Hsp15 is a ribosome-associated heat shock protein, and the version targeted here comes from Caulobacteraceae. The site is a patch of strands and neighbouring loops, with hydrophobic side chains flanked by arginines and an acidic C-terminal tail.

Target sequence: MSDLGLMATSASCRVDVWLWRARFVKTRSLAAALVERGAVRLTHQGRQVRLDKPSRCVHPGDSLVFSLNERITAVRIEALGERRGPPSEARALYSPLDVVDPG

The binder is an antibody Fv, which starts as: VH: QVQLVQSGAEVKKPGASVKVSCKASGYTWTLYSIHWVRQAPGQGLEWMGYIFSLLDMIKYAQNFQDRVTMTRDTSISTAYMELSRLRSDDTAVYYCARGVVKYIAFLIDYWGQGTTVTVSS VL: DIVMSQSPSSLSASVGDRVTITCKSSQSVYYYKFDKNYVAWYQQKPGKSPKLLIYWADKRESGVPDRFSGSGSGTDFTLTISSLQPEDFATYYCQQDQSDITFGQGTKLEIK

Modelled complex:
Amino acid sequence: MSDLGLMATSASCRVDVWLWRARFVKTRSLAAALVERGAVRLTHQGRQVRLDKPSRCVHPGDSLVFSLNERITAVRIEALGERRGPPSEARALYSPLDVVDPG
Amino acid sequence: QVQLVQSGAEVKKPGASVKVSCKASGYTWTLYSIHWVRQAPGQGLEWMGYIFSLLDMIKYAQNFQDRVTMTRDTSISTAYMELSRLRSDDTAVYYCARGVVKYIAFLIDYWGQGTTVTVSS
Amino acid sequence: DIVMSQSPSSLSASVGDRVTITCKSSQSVYYYKFDKNYVAWYQQKPGKSPKLLIYWADKRESGVPDRFSGSGSGTDFTLTISSLQPEDFATYYCQQDQSDITFGQGTKLEIK
Repeated sequence: MSDLGLMATSASCRVDVWLWRARFVKTRSLAAALVERGAVRLTHQGRQVRLDKPSRCVHPGDSLVFSLNERITAVRIEALGERRGPPSEARALYSPLDVVDPG
Repeated sequence: QVQLVQSGAEVKKPGASVKVSCKASGYTWTLYSIHWVRQAPGQGLEWMGYIFSLLDMIKYAQNFQDRVTMTRDTSISTAYMELSRLRSDDTAVYYCARGVVKYIAFLIDYWGQGTTVTVSS
Repeated sequence: DIVMSQSPSSLSASVGDRVTITCKSSQSVYYYKFDKNYVAWYQQKPGKSPKLLIYWADKRESGVPDRFSGSGSGTDFTLTISSLQPEDFATYYCQQDQSDITFGQGTKLEIK
């Protein structure tokens, strides 16, 4: 478990909040709208879902694939953050999604 | 093992259409995009567009937008590219290729064998 | 669309030579949010499909010999083959995917 079991129940935040903290969208309402129109896929513990509720929680180790303004973005969540900080702080919340399937 | 296997060579007359298939195997193909790229004889590579099943997205390169249709049949893991109103300068090898999303872009990491389409009067 | 301009269009070199191919984009292909330059390099041998060599400007794809390296940032990019081998006779393409994918015109490498 990526949160080391010590923080399993407290190590989550809403996907709309996370998208906003990570600076993928300018406002929480835009993040919520993105999720509500079905433009976000979450993978949690190997299971992929199409999100429809902005309140759906995400955890470190989850991955997101989403489309915004005709850009497709794919990231692994590395941290949840505590606020919408400057761009360098936001970049630390995620890493490239390595979807390598050896077959 | 990852494989992209394309349909066989086609000879067409101007004004006709061609539909090339690309069967994916050896991986969970809905997690990846399928791109179409063509190469005219002695020329470079020209991107035509992609289909990305994960997000139900299709995007066509501007130069092909009015003549190309990209579709898929998920039950047989197969993507299709159809090019209509063919001209002699559409003579090319047409490739399908797998893309993985790395942050905001597609990394094209595997290519089909190519399908030769010859358009002649 | 972002135009990728390769040079030279062709070159001849001997086995063992250091070869440099350049690619210039009409716009920056650096994306600040991920700190990456979205340039890839491909090798294509006659009658074969292209093969990915380098992505993110300077990352070698798995299984690619370490004599291949990429460098550059922003608009100016370079593929280097440090010691040319007979099997490196091919055409090389740069490609950007900061926006809709475009390829350079290609550089045909001939071995003397």

All structures and outcomes here are computed rather than measured, so even a plausible effect on binding is only a prediction. Each trial is compared with the reference, the best design up to that point. Antibody residues are marked heavy or light, and numbering runs sequentially along each chain instead of following an antibody scheme.

Trial 1, heavy Y32E, is expected to reduce affinity sharply. In the starting design, this CDR-H1 tyrosine rests against target V99 in the tail. With glutamate, the antibody cannot be placed reliably on the target, so the new contacts are unknown. A likely cause is that a ring suited to valine gives way to a negative charge near an already acidic segment.

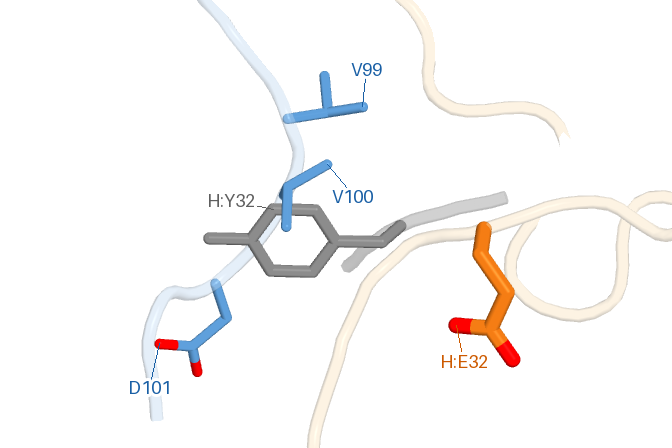
Heavy Y32E is shown near target V99, V100 and D101, with the old side chain gray, the new one orange and target residues blue. Dashes in these pictures mark polar contacts in a single prediction; some don't hold up in repeat predictions, and the text doesn't count them.

Trial 2 makes heavy L55V, and a large loss of affinity is predicted. This CDR-H2 leucine nestles among target R41, V65, F66, S67 and I72. Valine is also hydrophobic, but it is shorter and branches closer to the backbone, so it may fail to reach across the patch. The variant's binding geometry is too uncertain to confirm this.

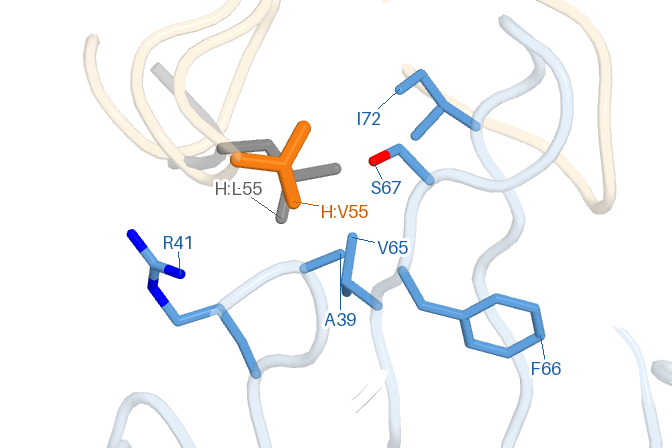
Heavy L55V appears with target A39, R41, V65, F66, S67 and I72.

Next door, heavy L54K in trial 3 is expected to reduce affinity greatly. The leucine lies against target R41, Q48 and V65, and its backbone hydrogen-bonds to that arginine. No dependable complex emerges for lysine, which plausibly gives up hydrophobic contact while bringing a positive charge close to target R41.

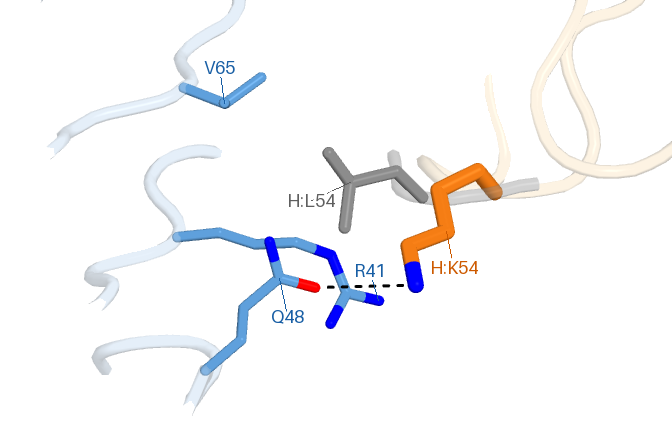
Heavy L54K is drawn beside target R41, Q48 and V65.

Trial 4 tries heavy L55Y, and predicted affinity falls steeply. The leucine's fit among target R41, V65 and their neighbours gives way to an unresolved binding arrangement. Since both a smaller and a larger side chain fare badly, the patch probably selects for shape as well as hydrophobicity.

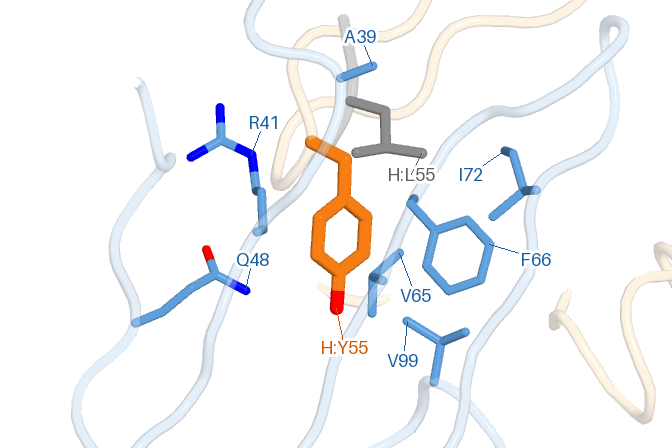
Heavy L55Y is shown with target A39, R41, Q48, V65, F66, I72 and V99.

Trial 5 pairs heavy D56W with light K33F, which together are expected to reduce affinity. Heavy D56 in CDR-H2 forms a salt bridge with target R41. Light K33 in CDR-L1 hydrogen-bonds to the backbone of target R23, while its own backbone bonds to target Y94. The aromatic replacements cannot reproduce those charged side-chain interactions. Still, the variant's placement is uncertain, and neither mutation can be blamed alone.

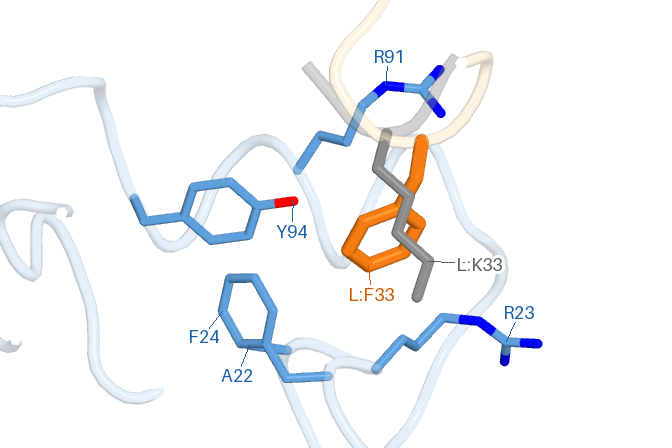
Light K33F appears alongside target A22, R23, F24, R91 and Y94.

In trial 6, heavy Y103G is expected to enhance affinity, and the variant becomes the reference. The CDR-H3 tyrosine lies against target V75, Y94, S95 and P96, with a backbone-to-backbone hydrogen bond to target A74. Glycine gives up that packing, keeps the bond and adds another to the backbone of target L97.

Elsewhere, heavy K102 meets target D98 and light F34 meets target P96, while heavy Y50 leaves target I72 and heavy I104 leaves target T73. Removing the side chain may let the loop settle into a better backbone pairing.

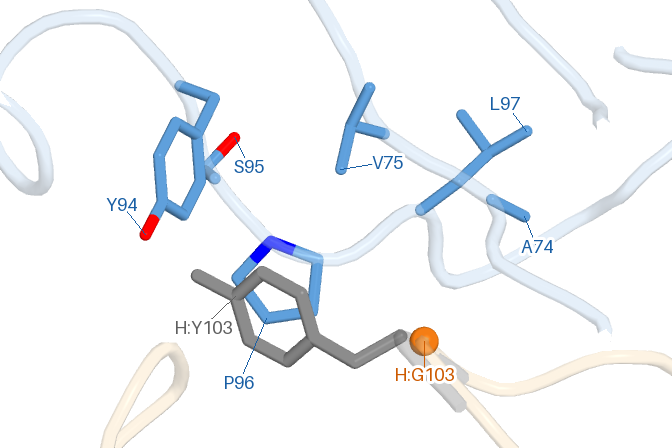
Heavy Y103G is drawn with target A74, V75, Y94, S95, P96 and L97.

Trial 7, heavy I104W, brings a large predicted drop in affinity. In the new reference, this isoleucine leans on target R71, whereas tryptophan only grazes target R71, I72, A74, P96 and L97. Heavy G103 loses its backbone bonds, and heavy V101 loses contact with target A74. Heavy T28 and V101 gain bonds to the tail, but these apparently cannot make up for a bulky ring unseating the loop.

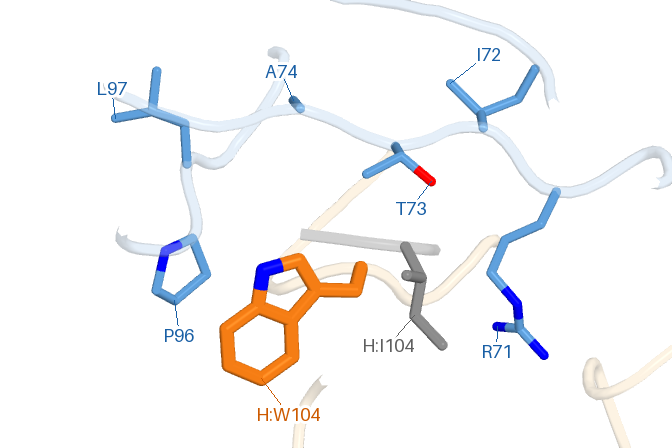
Heavy I104W is shown among target R71, I72, T73, A74, P96 and L97.

Trial 8 combines heavy G103K and light W56I and is expected to reduce affinity. The lysine's backbone bonds to target D98 in place of glycine's pairing with target A74 and L97. In CDR-L2, the tryptophan covers target P96, while isoleucine finds no lasting partner. Heavy L54 and L55 also slip away from target V65. Either mutation could drive the loss.

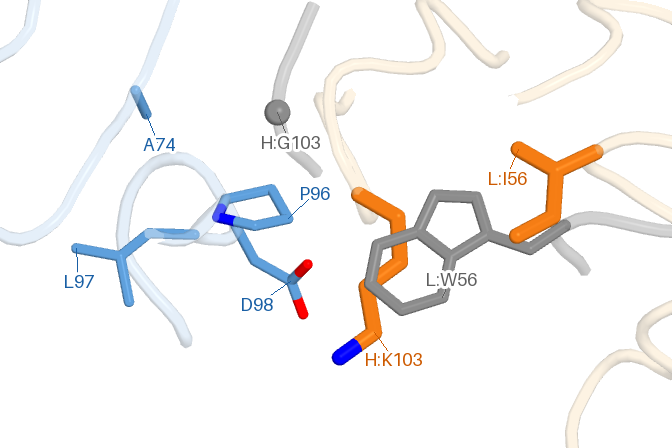
Heavy G103K and light W56I appear with target A74, P96, L97 and D98.

With heavy F52T in trial 9, affinity is expected to fall a long way. This CDR-H2 phenylalanine presses against target I72, a side chain that several hydrophobic heavy-chain residues share. Small, polar threonine probably leaves a gap in that cluster, although the variant yields no trustworthy structure of the complex.

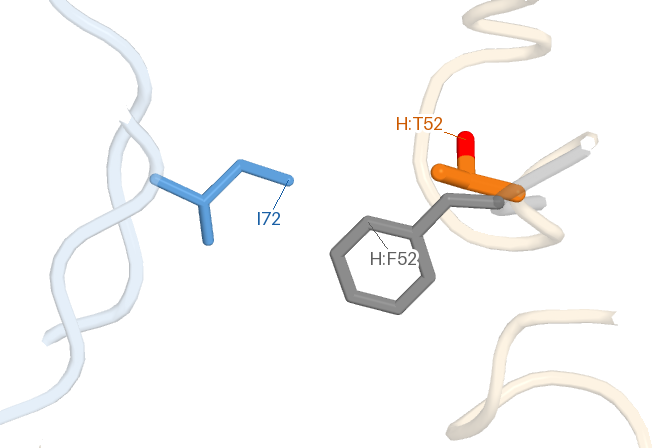
Heavy F52T is shown near target I72, with the variant overlaid on the earlier design's pose.

Trial 10 introduces light Q98Y, which is expected to enhance affinity and is carried forward into the reference. Both glutamine and tyrosine at this CDR-L3 position only brush target R71, and the salt bridge between heavy K59 and target E70 disappears. Aromatic rings can interact favourably with arginine, but the modelled contacts do not explain the gain.

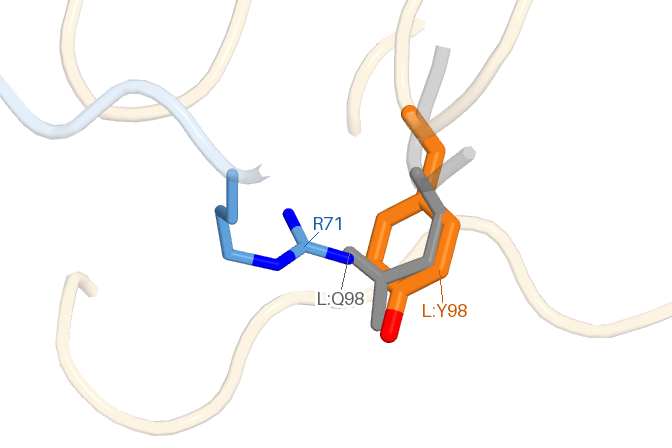
Light Q98Y is drawn next to target R71.

Heavy M57I, in trial 11, lowers predicted affinity. Both side chains touch target I72 from CDR-H2. Heavy K59 regains its salt bridge with target E70, while the framework residue light Y55 loses a hydrogen bond to target D98. Isoleucine's branch near the backbone may fit less comfortably than flexible methionine, though the local contacts reveal no clear cause.

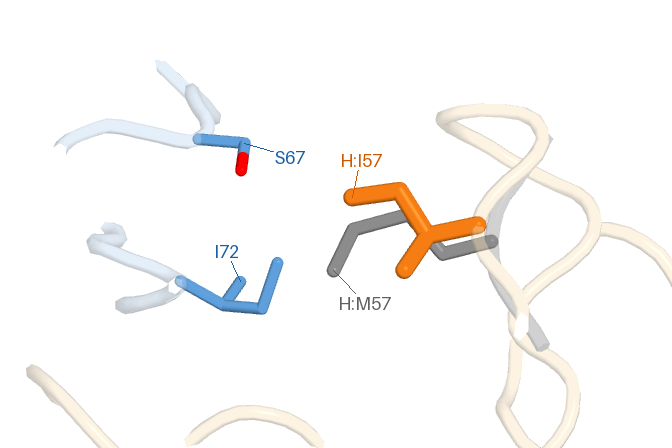
Heavy M57I appears beside target S67 and I72.

Trial 12 makes heavy K102R and is expected to leave affinity about the same, so the reference stands. Lysine and arginine both lie along target D98 and form a salt bridge with it. A hydrogen bond moves from the backbone of target V99 to that of target D98, consistent with an even trade between long, positive side chains.

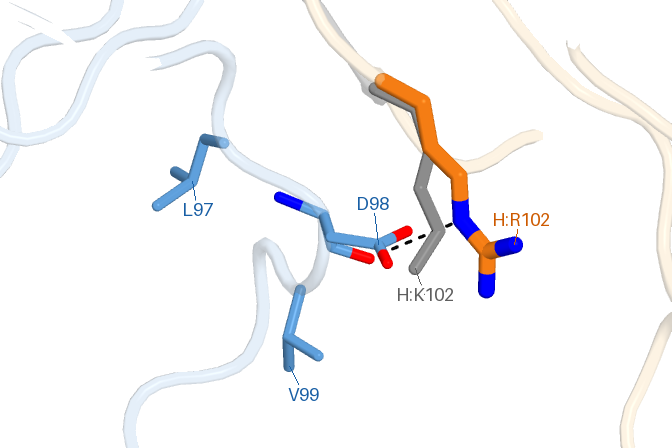
Heavy K102R is shown with target L97, D98 and V99.

In trial 13, heavy R98E and heavy G103V together are expected to reduce affinity severely. Heavy position 98, at the base of CDR-H3, has no persistent target contact with either residue. The valine keeps the backbone bond to target A74 and reaches target P96, but light W56 loses that proline, light K33 its packing against target Y94, and light Y55 its bond to target D98. Valine may crowd out the light chain, the charge reversal may disturb the loop, or both.

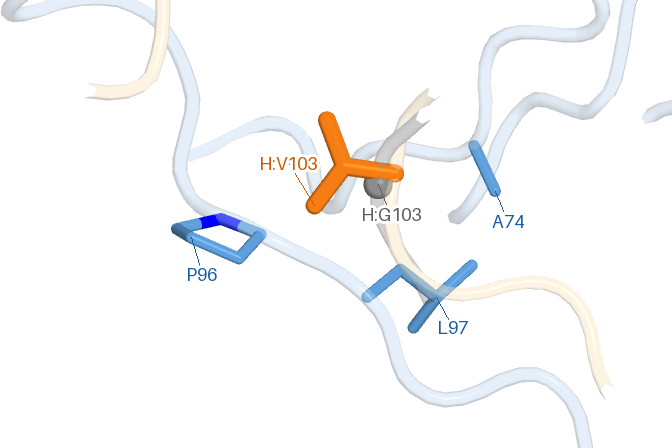
Heavy G103V is drawn with target A74, P96 and L97.

Trial 14 is heavy Y32H, with much weaker affinity predicted. In the current reference, the tyrosine sits against target D101. Histidine keeps a ring, but a smaller and more polar one, and the variant cannot be positioned with confidence. Taken with the glutamate result, this suggests that tyrosine's broad ring matters, and that charge alone may not explain the earlier loss.

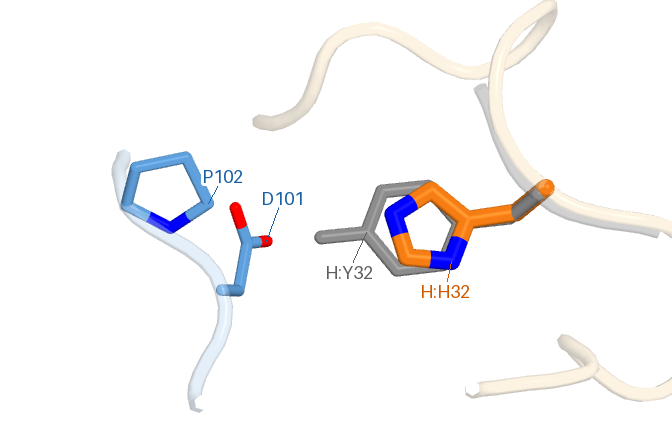
Heavy Y32H appears near target D101 and P102, with the variant superimposed on the earlier design's pose.

Trial 15 brings heavy K102N and heavy A105G into CDR-H3. The pair is expected to enhance affinity, and both join the reference. Lysine's packing and salt bridge with target D98 vanish, along with its bond to target V99, leaving asparagine in glancing contact with target L97. Neither alanine nor glycine at heavy position 105 engages the target steadily. The contacts do not account for the improvement. A more relaxed loop shape is one possibility, but neither mutation can claim the credit alone.

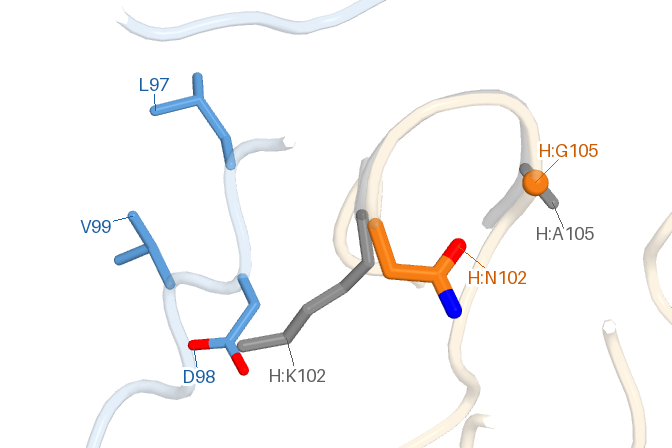
Heavy K102N and heavy A105G are shown with target L97, D98 and V99.

Trial 16 couples heavy L55Q with light F34I, and a large reduction in affinity is expected. The antibody shifts on the target, and glutamine abandons leucine's patch around target V65 and I72 to hydrogen-bond with target R91 and the backbone of target P87. Light F34 in CDR-L1 spans target T73, V75, Y94 and P96, whereas isoleucine holds no stable contact. Both chains lose hydrophobic packing at once, so their shares of the damage cannot be separated.

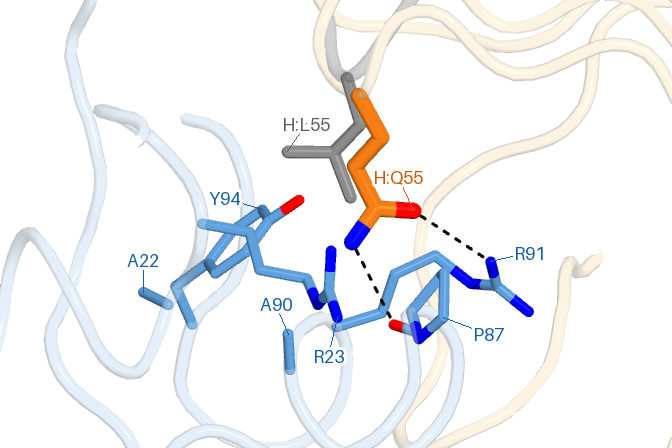
Heavy L55Q is drawn with target A22, R23, P87, A90, R91 and Y94, with the old binder overlaid on the new pose.

For trial 17, heavy M57L plus heavy V100M, predicted affinity is essentially unchanged, and neither is kept. Leucine preserves the contact with target I72. In CDR-H3, methionine retains valine's contact with target V99 and extends to target D98. Both positions seem to allow some hydrophobic variation, although opposing effects could be cancelling.

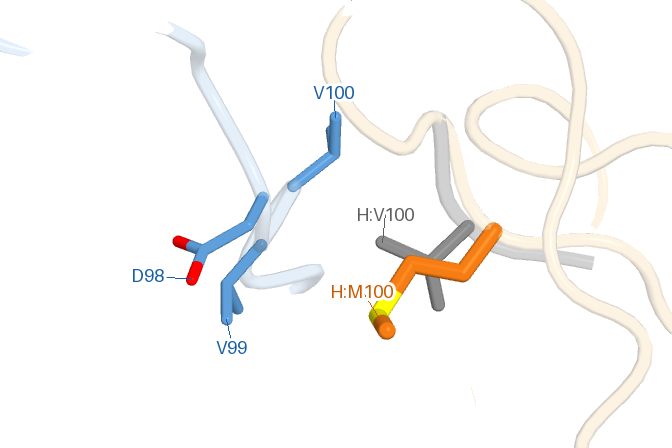
Heavy V100M appears beside target D98, V99 and V100.

Trial 18, light Y31K, is expected to reduce affinity. The CDR-L1 tyrosine only skims target R71, but lysine puts a positive charge near that arginine, making repulsion a likely cause. Heavy G105 gains a backbone bond to target I72, and light Y32 reaches target P87 and R91. Against that, heavy L55 loses its packing with target I72, as does light K33 with target Y94.

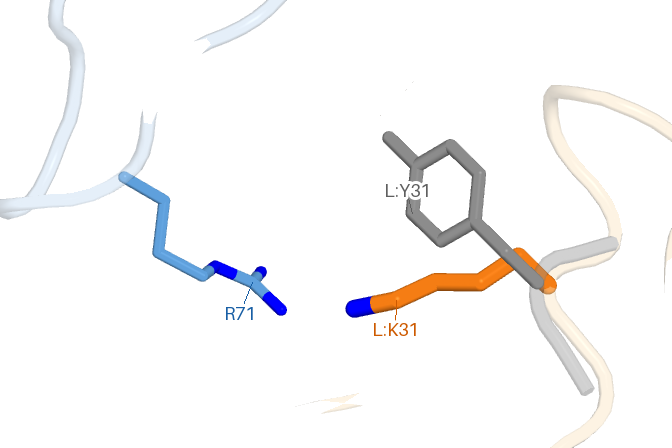
Light Y31K is shown next to target R71.

The best design overall is the one from trial 15, carrying heavy K102N, Y103G and A105G together with light Q98Y. Its predicted affinity is far higher than that of the start, and its interface is modelled with confidence.

Final sequence: VH: QVQLVQSGAEVKKPGASVKVSCKASGYTWTLYSIHWVRQAPGQGLEWMGYIFSLLDMIKYAQNFQDRVTMTRDTSISTAYMELSRLRSDDTAVYYCARGVVNGIGFLIDYWGQGTTVTVSS VL: DIVMSQSPSSLSASVGDRVTITCKSSQSVYYYKFDKNYVAWYQQKPGKSPKLLIYWADKRESGVPDRFSGSGSGTDFTLTISSLQPEDFATYYCQQDYSDITFGQGTKLEIK

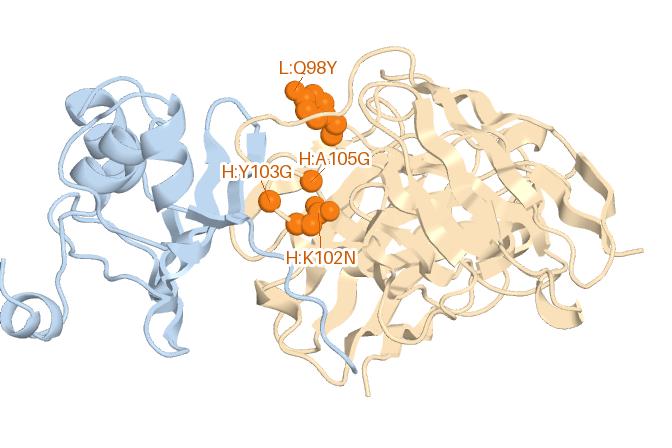
The whole final complex is shown with the target pale blue, the binder pale orange and the side chains that differ from the start as orange spheres.

Against this target, the predictions favor a closely fitted hydrophobic cluster over target V65 and I72, built from aromatic heavy F52 and F106, leucines at heavy 54 and 55, and heavy M57 and V101. Heavy D56 supplies a negative partner for target R41. Light F34 and W56 lay aromatic rings against target P96, while light Y55 and K59 provide polar partners for target D98. Tyrosine is preferred at heavy 32, light 31 and light 98, even though none has a prominent contact in the final model.

In CDR-H3, the predictions favor glycine at heavy 103, pairing its backbone with target A74 and L97, isoleucine at heavy 104, and the combination of heavy N102 and G105. They argue against bulk at heavy 103 and 104, against resizing heavy L55, against polar replacements in the hydrophobic cluster, and against new positive charge beside target R41 or R71.